Mutating a helical minibinder against a PPOX class F420-dependent oxidoreductase

The binder covered a stretch of β-strands, with flanking helices and loops, on the PPOX class F420-dependent oxidoreductase from Ktedonobacter sp. This surface mixed arginines and lysines with threonines and hydrophobic side chains. The structures and binding effects described here were computed and may be plausible, but none was measured.

Target sequence: MTNESANTKSKADNPFSYLDEYQFIRLTTFRKSGVAVPTTVWFGQDNGRLYVTTMNTAGKIKRIRNNGHVLLAPCDRTGQTILGKEIEAHAHLLSKSEFGQAHASLAAKYGEQFTAITARALPSTNMERVYFAIEPV

Starting minibinder, 87 residues: MEKEIAKMAQEIQKKLDKLEDRVSASSEKAYQDLLHKADQGQELFYFAPAADPKLLDKLYKEFGEISERLDKLKKDIEEAERRERNQ

Computed backbone of the complex, before any changes:
Amino acid sequence: MTNESANTKSKADNPFSYLDEYQFIRLTTFRKSGVAVPTTVWFGQDNGRLYVTTMNTAGKIKRIRNNGHVLLAPCDRTGQTILGKEIEAHAHLLSKSEFGQAHASLAAKYGEQFTAITARALPSTNMERVYFAIEPV
Amino acid sequence: MEKEIAKMAQEIQKKLDKLEDRVSASSEKAYQDLLHKADQGQELFYFAPAADPKLLDKLYKEFGEISERLDKLKKDIEEAERRERNQ
Repeated sequence: MTNESANTKSKADNPFSYLDEYQFIRLTTFRKSGVAVPTTVWFGQDNGRLYVTTMNTAGKIKRIRNNGHVLLAPCDRTGQTILGKEIEAHAHLLSKSEFGQAHASLAAKYGEQFTAITARALPSTNMERVYFAIEPV
Repeated sequence: MEKEIAKMAQEIQKKLDKLEDRVSASSEKAYQDLLHKADQGQELFYFAPAADPKLLDKLYKEFGEISERLDKLKKDIEEAERRERNQ
């Protein structure tokens, strides 16, 4: 395996490094009208990029597909208490070949709680767990 | 129960999508509130342990309420559209 340290941003250069201490972010996506839609999500981090999982049918997937501009801030479980600065970022959907890396980052952070949730049988053949990445801007 | 909740969540998303471009200024706050509650409920459902019956019962009730409120909101939007046509 090649040494990936050459491809990793230093902590000083990573705008998301301050998020490592937090369990949740309030992720704001936008409707076509421009109206903000904040939701609270888990997130993993790897190589200066955040990873989030949801279902292909979730409304935030539609919003990100249309407009990848997002805002994020660390928050409590409810999203009502903001625990750190809000920053701009760009979200984009991942291809299936990228799902493994995204899954691993979340599993490393949340452990068996996360892997138990993702092992759950999906209730419909039209549902699929998907992942998206969030990049600094 | 999980299949029923998943079906409710999908129908709620369909209702939200159908109304999104029709929401007037007078109904925008109600629509946004329901959109937020639906997103939060979907995240709770997809990230909950599969065998938590208290959570599933709560989500079933909440999704039922959201669906009913969306039906009412649709009627409010249709009334606003009718008033605009009559002016």

The binder's second helix made most of the contacts, with help from the first. Each variant carried one mutation and was compared with the incumbent, the best design up to that point.

The first variant changed Y to L at position 46, where the second-helix tyrosine lay against the target's M55 and M127. Computed binding went up, and the variant became the incumbent. Leucine kept M55 and gave up M127, while the binder's F47 gained the target's F114. A smaller side chain probably let this part of the helix settle more comfortably.

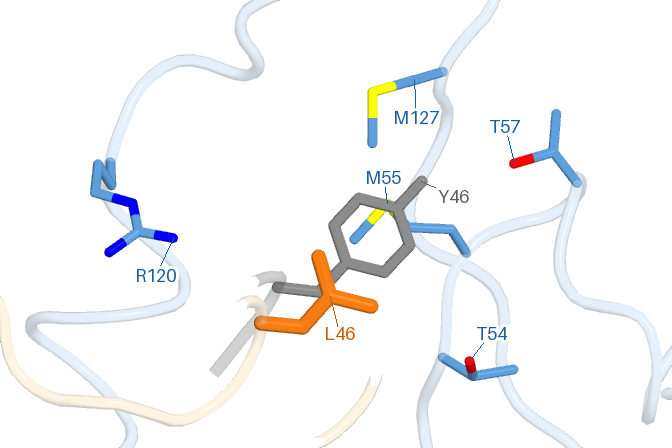
Y to L at position 46 near the target's M55 and M127, with the old side chain gray, the new one orange and target residues blue. Throughout, dashed lines are the polar contacts of just the one model drawn; the description keeps to bonds found in a majority of the models.

Next door, F to M at position 47 replaced a ring that touched the target's W42, T53 and F114. The variant was predicted to bind more tightly and was carried forward. Methionine held those contacts and reached I117, and the binder's L46 now met the target's R129, with a backbone hydrogen bond. A flexible nonpolar chain may have followed this largely hydrophobic patch better than a rigid ring.

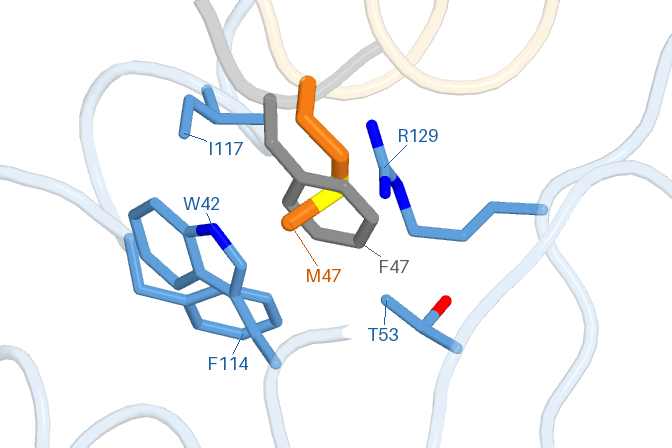
F to M at position 47 among the target's W42, T53, F114 and I117.

Q to F at position 42 altered a second-helix glutamine that only grazed the target's A58 and G59. The result was a poorer predicted binder, and glutamine stayed. The ring rested on the target's M55, a contact that does not explain the decline, though its bulk may have been awkward there.

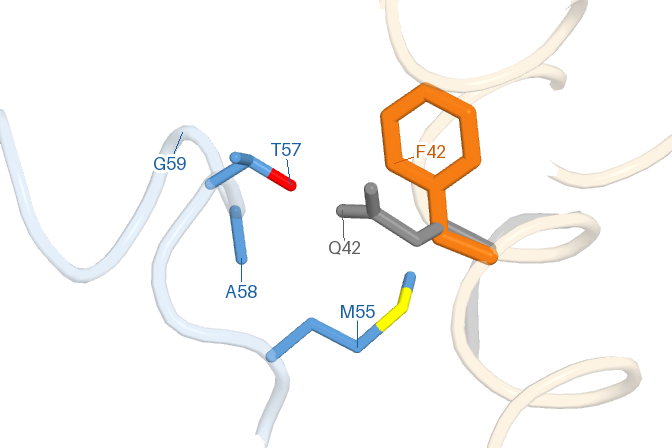
Q to F at position 42 beside the target's M55, A58 and G59.

Earlier in that helix, E to R at position 28 replaced a glutamate that formed a salt bridge with the target's R31. The variant was far inferior by the score and was dropped. No reliable bound arrangement emerged, so its contacts could not be read. Putting a positive charge opposite an arginine plausibly turned attraction into repulsion.

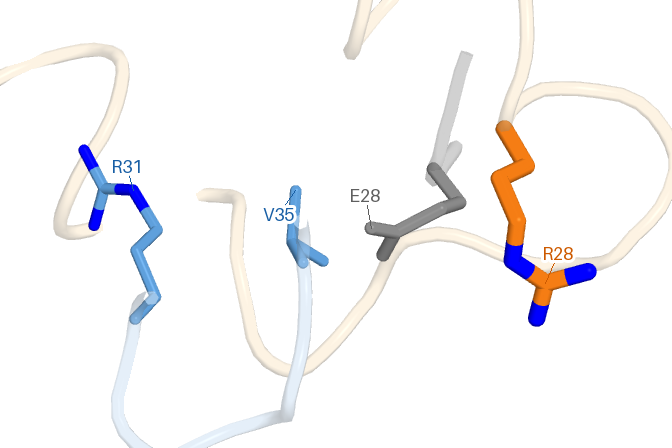
E to R at position 28, with the target's R31 and V35.

The binder's Y31 also leaned against the target's R31, and the next mutation was Y to F at position 31. Computed binding was essentially unchanged, so the incumbent stood. Phenylalanine made the same contact, suggesting that the hydroxyl added little to what the ring provided.

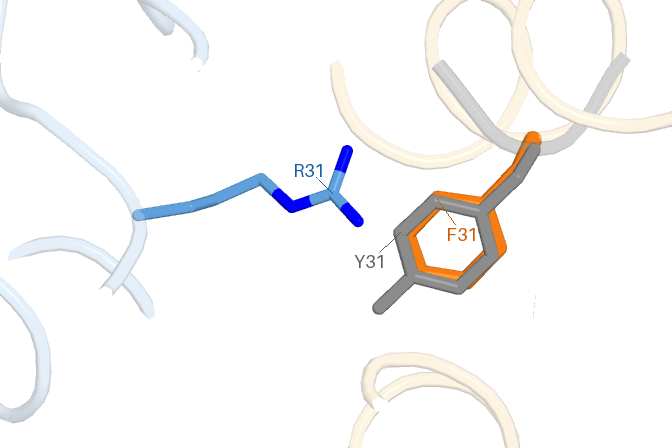
Y to F at position 31 next to the target's R31.

L to A at position 46 trimmed a leucine that touched the target's T54, M55 and R129 and hydrogen-bonded to R129 through its backbone. The modelled interaction got stronger, making this the new incumbent. Alanine kept T54, M55 and the backbone bond. The binder's Q10, in the first helix, now touched the target's T57, and its Q42 hydrogen-bonded to that threonine's side chain and backbone. Removing bulk seemed to let the binder sit more snugly.

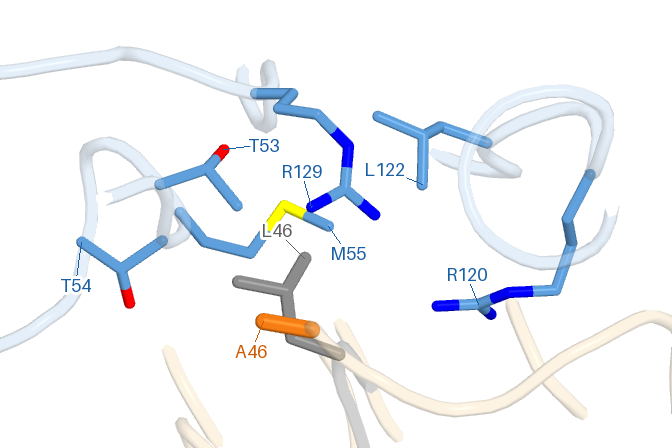
L to A at position 46 near the target's T54, M55 and R129.

E to I at position 28 exchanged the salt-bridge partner of the target's R31 for a neutral, branched residue. This variant was predicted to bind more weakly and was set aside. Isoleucine merely brushed the target's V35. The binder's D17 paired with R31 instead, while its D17 and E20 lost contacts with the target's K62. New contacts from the binder's D39 to the target's V37 and K60 apparently did not make up for the disturbed charge network.

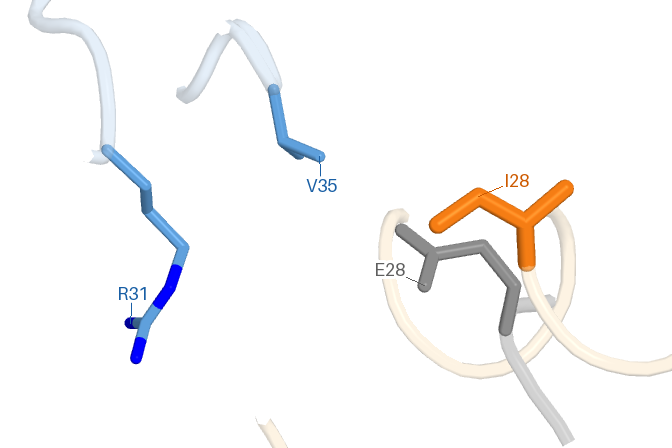
E to I at position 28, with the target's R31 and V35.

In the first helix, D to Y at position 21 replaced an aspartate that scarcely reached the target's K32. Computed binding went down, and aspartate was retained. Tyrosine lay along K32 and hydrogen-bonded to it, so the contacts did not account for the result. Losing a negative charge near a basic surface may have cost more than they were worth.

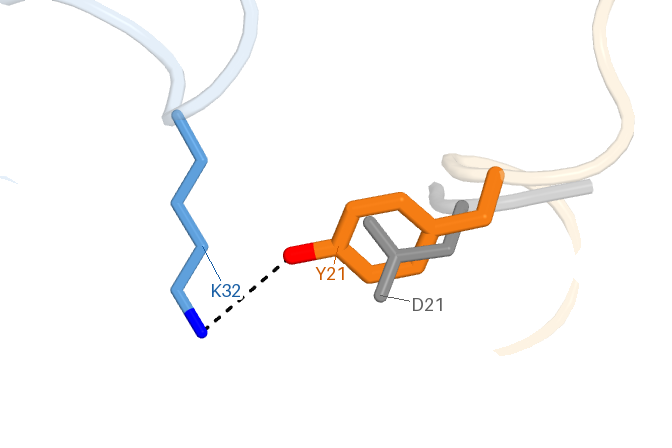
D to Y at position 21 beside the target's K32.

A to I at position 46 enlarged the residue that sat against the target's T54 and M55 and made the backbone bond to R129. The modelled interaction got weaker, so alanine remained. Isoleucine preserved those contacts, but the binder's Q10 and Q42 both left the target's T57, with Q42 shifting to M55. As with tyrosine and leucine, the likely problem was excess bulk at a close approach.

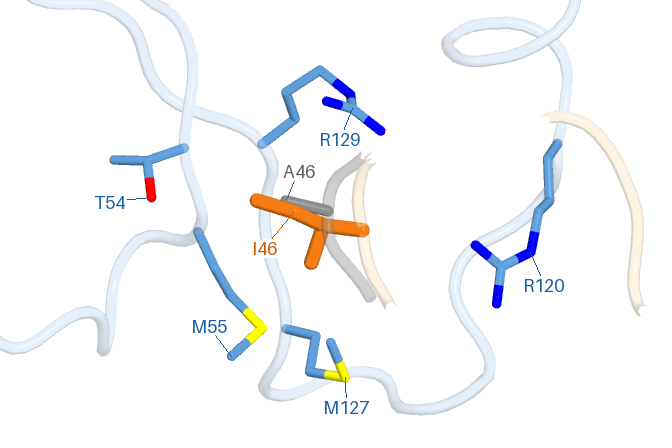
A to I at position 46 near the target's T54, M55 and R129.

F to E at position 45 changed a second-helix residue whose ring touched the target's M127 and whose backbone hydrogen-bonded to R120. It gave a much poorer predicted binder and was discarded. Glutamate kept the backbone bond and added a salt bridge to R120, but lost M127. Elsewhere some contacts formed and others broke, including the salt bridge from the binder's E20 to the target's R31. An ion pair was apparently no substitute for the ring's hydrophobic packing.

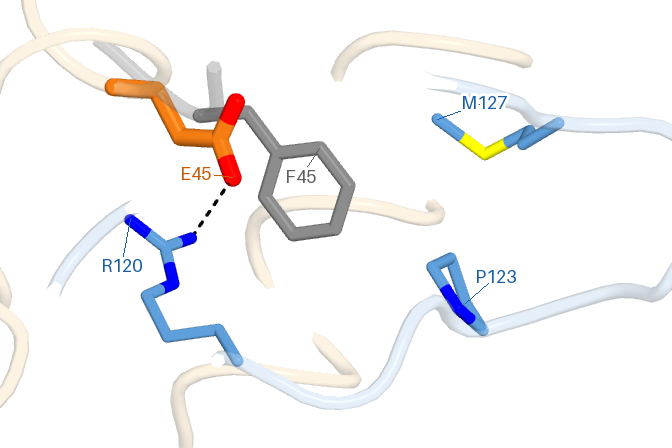
F to E at position 45 among the target's R120, P123 and M127.

Q to E at position 42 put a charge on the residue that now touched the target's T57 and A58 and hydrogen-bonded to T57. The variant was about level by the score, leaving the incumbent in place. Glutamate touched only A58, which suggested that the bonds to T57 contributed little net benefit.

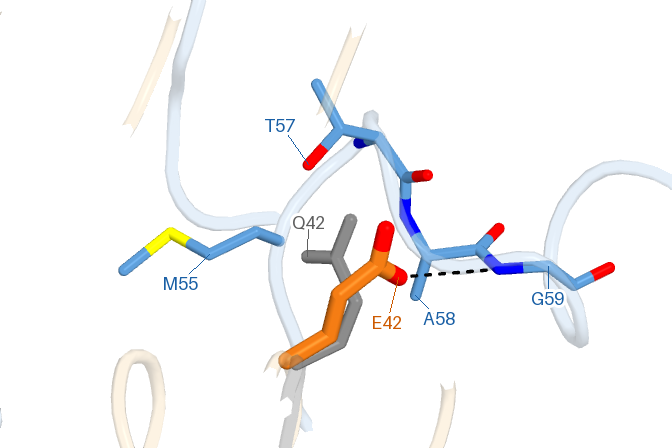
Q to E at position 42 beside the target's T57 and A58.

M to R at position 47 replaced the methionine nestled among the target's W42, T53, F114 and I117. The variant was inferior by the score and was not kept. Arginine retained W42 and I117 but lost T53 and F114, and the binder's A46 came away from the target's T54. Although long and flexible, arginine probably suffered for bringing a charge into a mostly nonpolar patch near the target's R129.

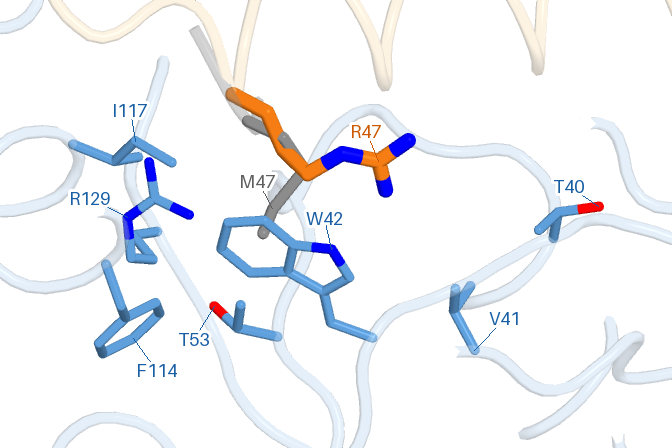
M to R at position 47 among the target's W42, T53, F114, I117 and R129.

Q to I at position 42 removed the amide that bonded to the target's T57, beside A58. The modelled interaction held roughly steady, and the incumbent was unchanged. Isoleucine lay against the target's M55 and A58. The binder's F45 gained the target's M55 and L122, while its Q10 lost T57. Nonpolar contacts seemed to replace polar ones at about equal value.

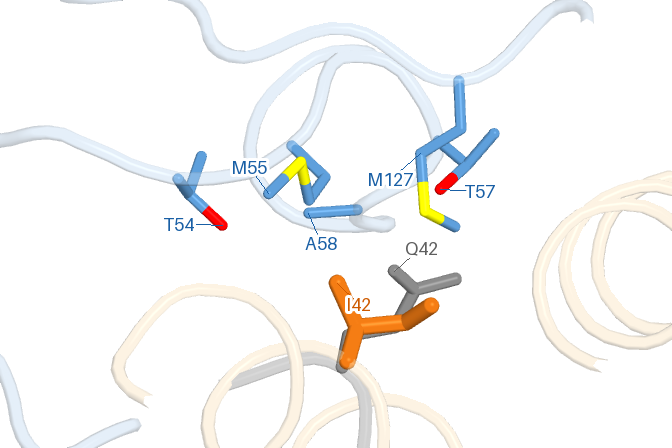
Q to I at position 42 near the target's M55, T57 and A58.

E to R at position 28 was then tried on the incumbent carrying A46, where the glutamate still paired with the target's R31. Computed binding went down, and glutamate stayed. The arginine found no lasting partner on the target. The binder's D17 and Y31 formed a salt bridge and a hydrogen bond, respectively, to R31, but first-helix contacts with the target's M127, T57 and K62 were lost. The binder appeared to shift once the charges no longer matched.

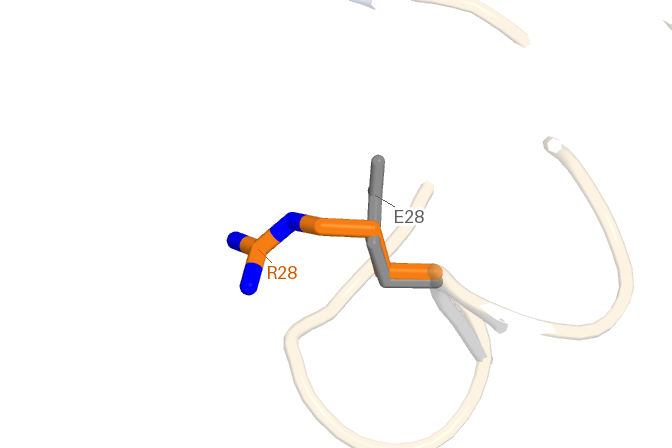
E to R at position 28, with the old binder laid onto the new pose and no target residue close enough to be drawn.

E to W at position 28 put a large aromatic residue in place of the same glutamate opposite the target's R31. The variant was predicted to bind far more weakly and was rejected. Tryptophan rested on the target's V35. The binder's D17 again switched from the target's K62 to R31, its E20 lost K62, and its Y31 lost R31. The missing negative charge was the likely common cause at this position, perhaps aggravated here by bulk.

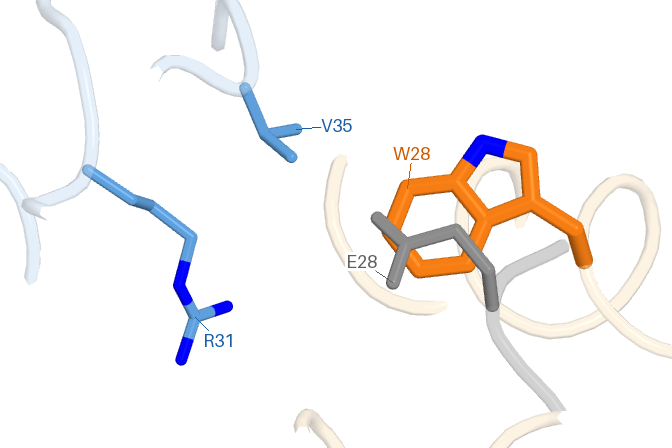
E to W at position 28, with the target's R31 and V35.

Q to V at position 42 shortened the side chain that touched the target's A58 and bonded to T57. Computed binding hardly moved, and glutamine was kept. Valine met the target's M55 and A58, as isoleucine had, again suggesting that modest nonpolar contacts could stand in for the hydrogen bonds.

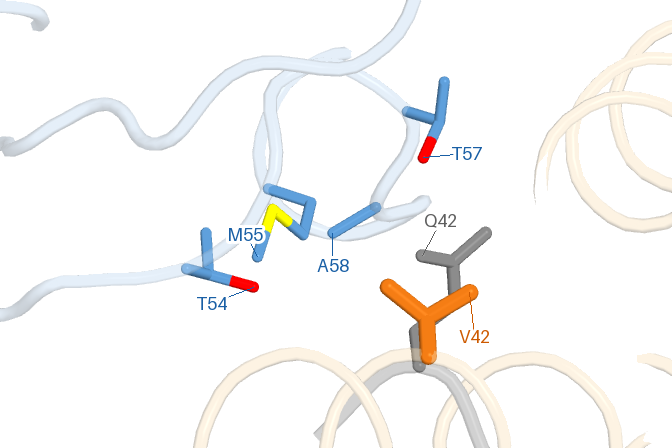
Q to V at position 42 near the target's M55, T57 and A58.

The best design overall differed from the start by Y to A at position 46, reached through leucine, and F to M at position 47. It was a far better predicted binder than the starting design, and its interface was modelled with confidence.

Final sequence: MEKEIAKMAQEIQKKLDKLEDRVSASSEKAYQDLLHKADQGQELFAMAPAADPKLLDKLYKEFGEISERLDKLKKDIEEAERRERNQ

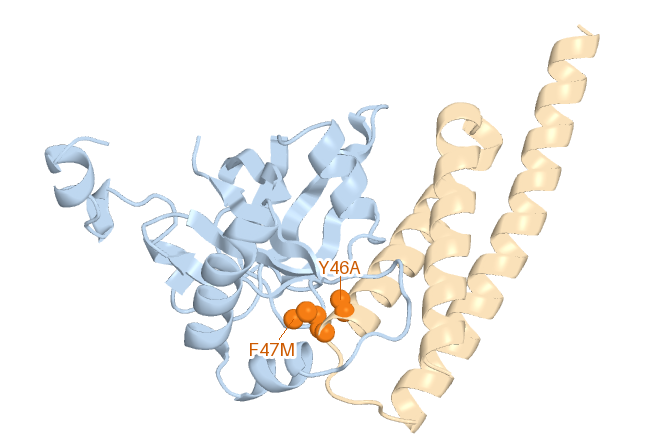
The final complex, with the target pale blue, the binder pale orange and the side chains that differ from the start as orange spheres.

For this target, the predictions favored a close hydrophobic fit at the end of the binder's second helix. Position 45 did much better with phenylalanine against the target's M127 than with glutamate. Position 46 did best with a small side chain beside the target's T54 and M55, and position 47 with flexible, uncharged methionine among its W42, T53, F114 and I117. The backbones of binder residues 45, 46 and 48 added hydrogen bonds to the target's R120 and R129.

The predictions also favored acidic residues facing the target's basic ones, most clearly the binder's E28 opposite R31. The binder's D17 and E20 paired with the target's K62, D39 with R63 and E43 with K60, though none of these was mutated. Position 31 accepted either tyrosine or phenylalanine, and position 42 tolerated glutamine, glutamate, isoleucine or valine. The changes to avoid, by these predictions, were loss of the acid at 28, bulk at 46, glutamate at 45, arginine at 47, and the aromatic rings tried at 21 and 42, even where they brought new contacts.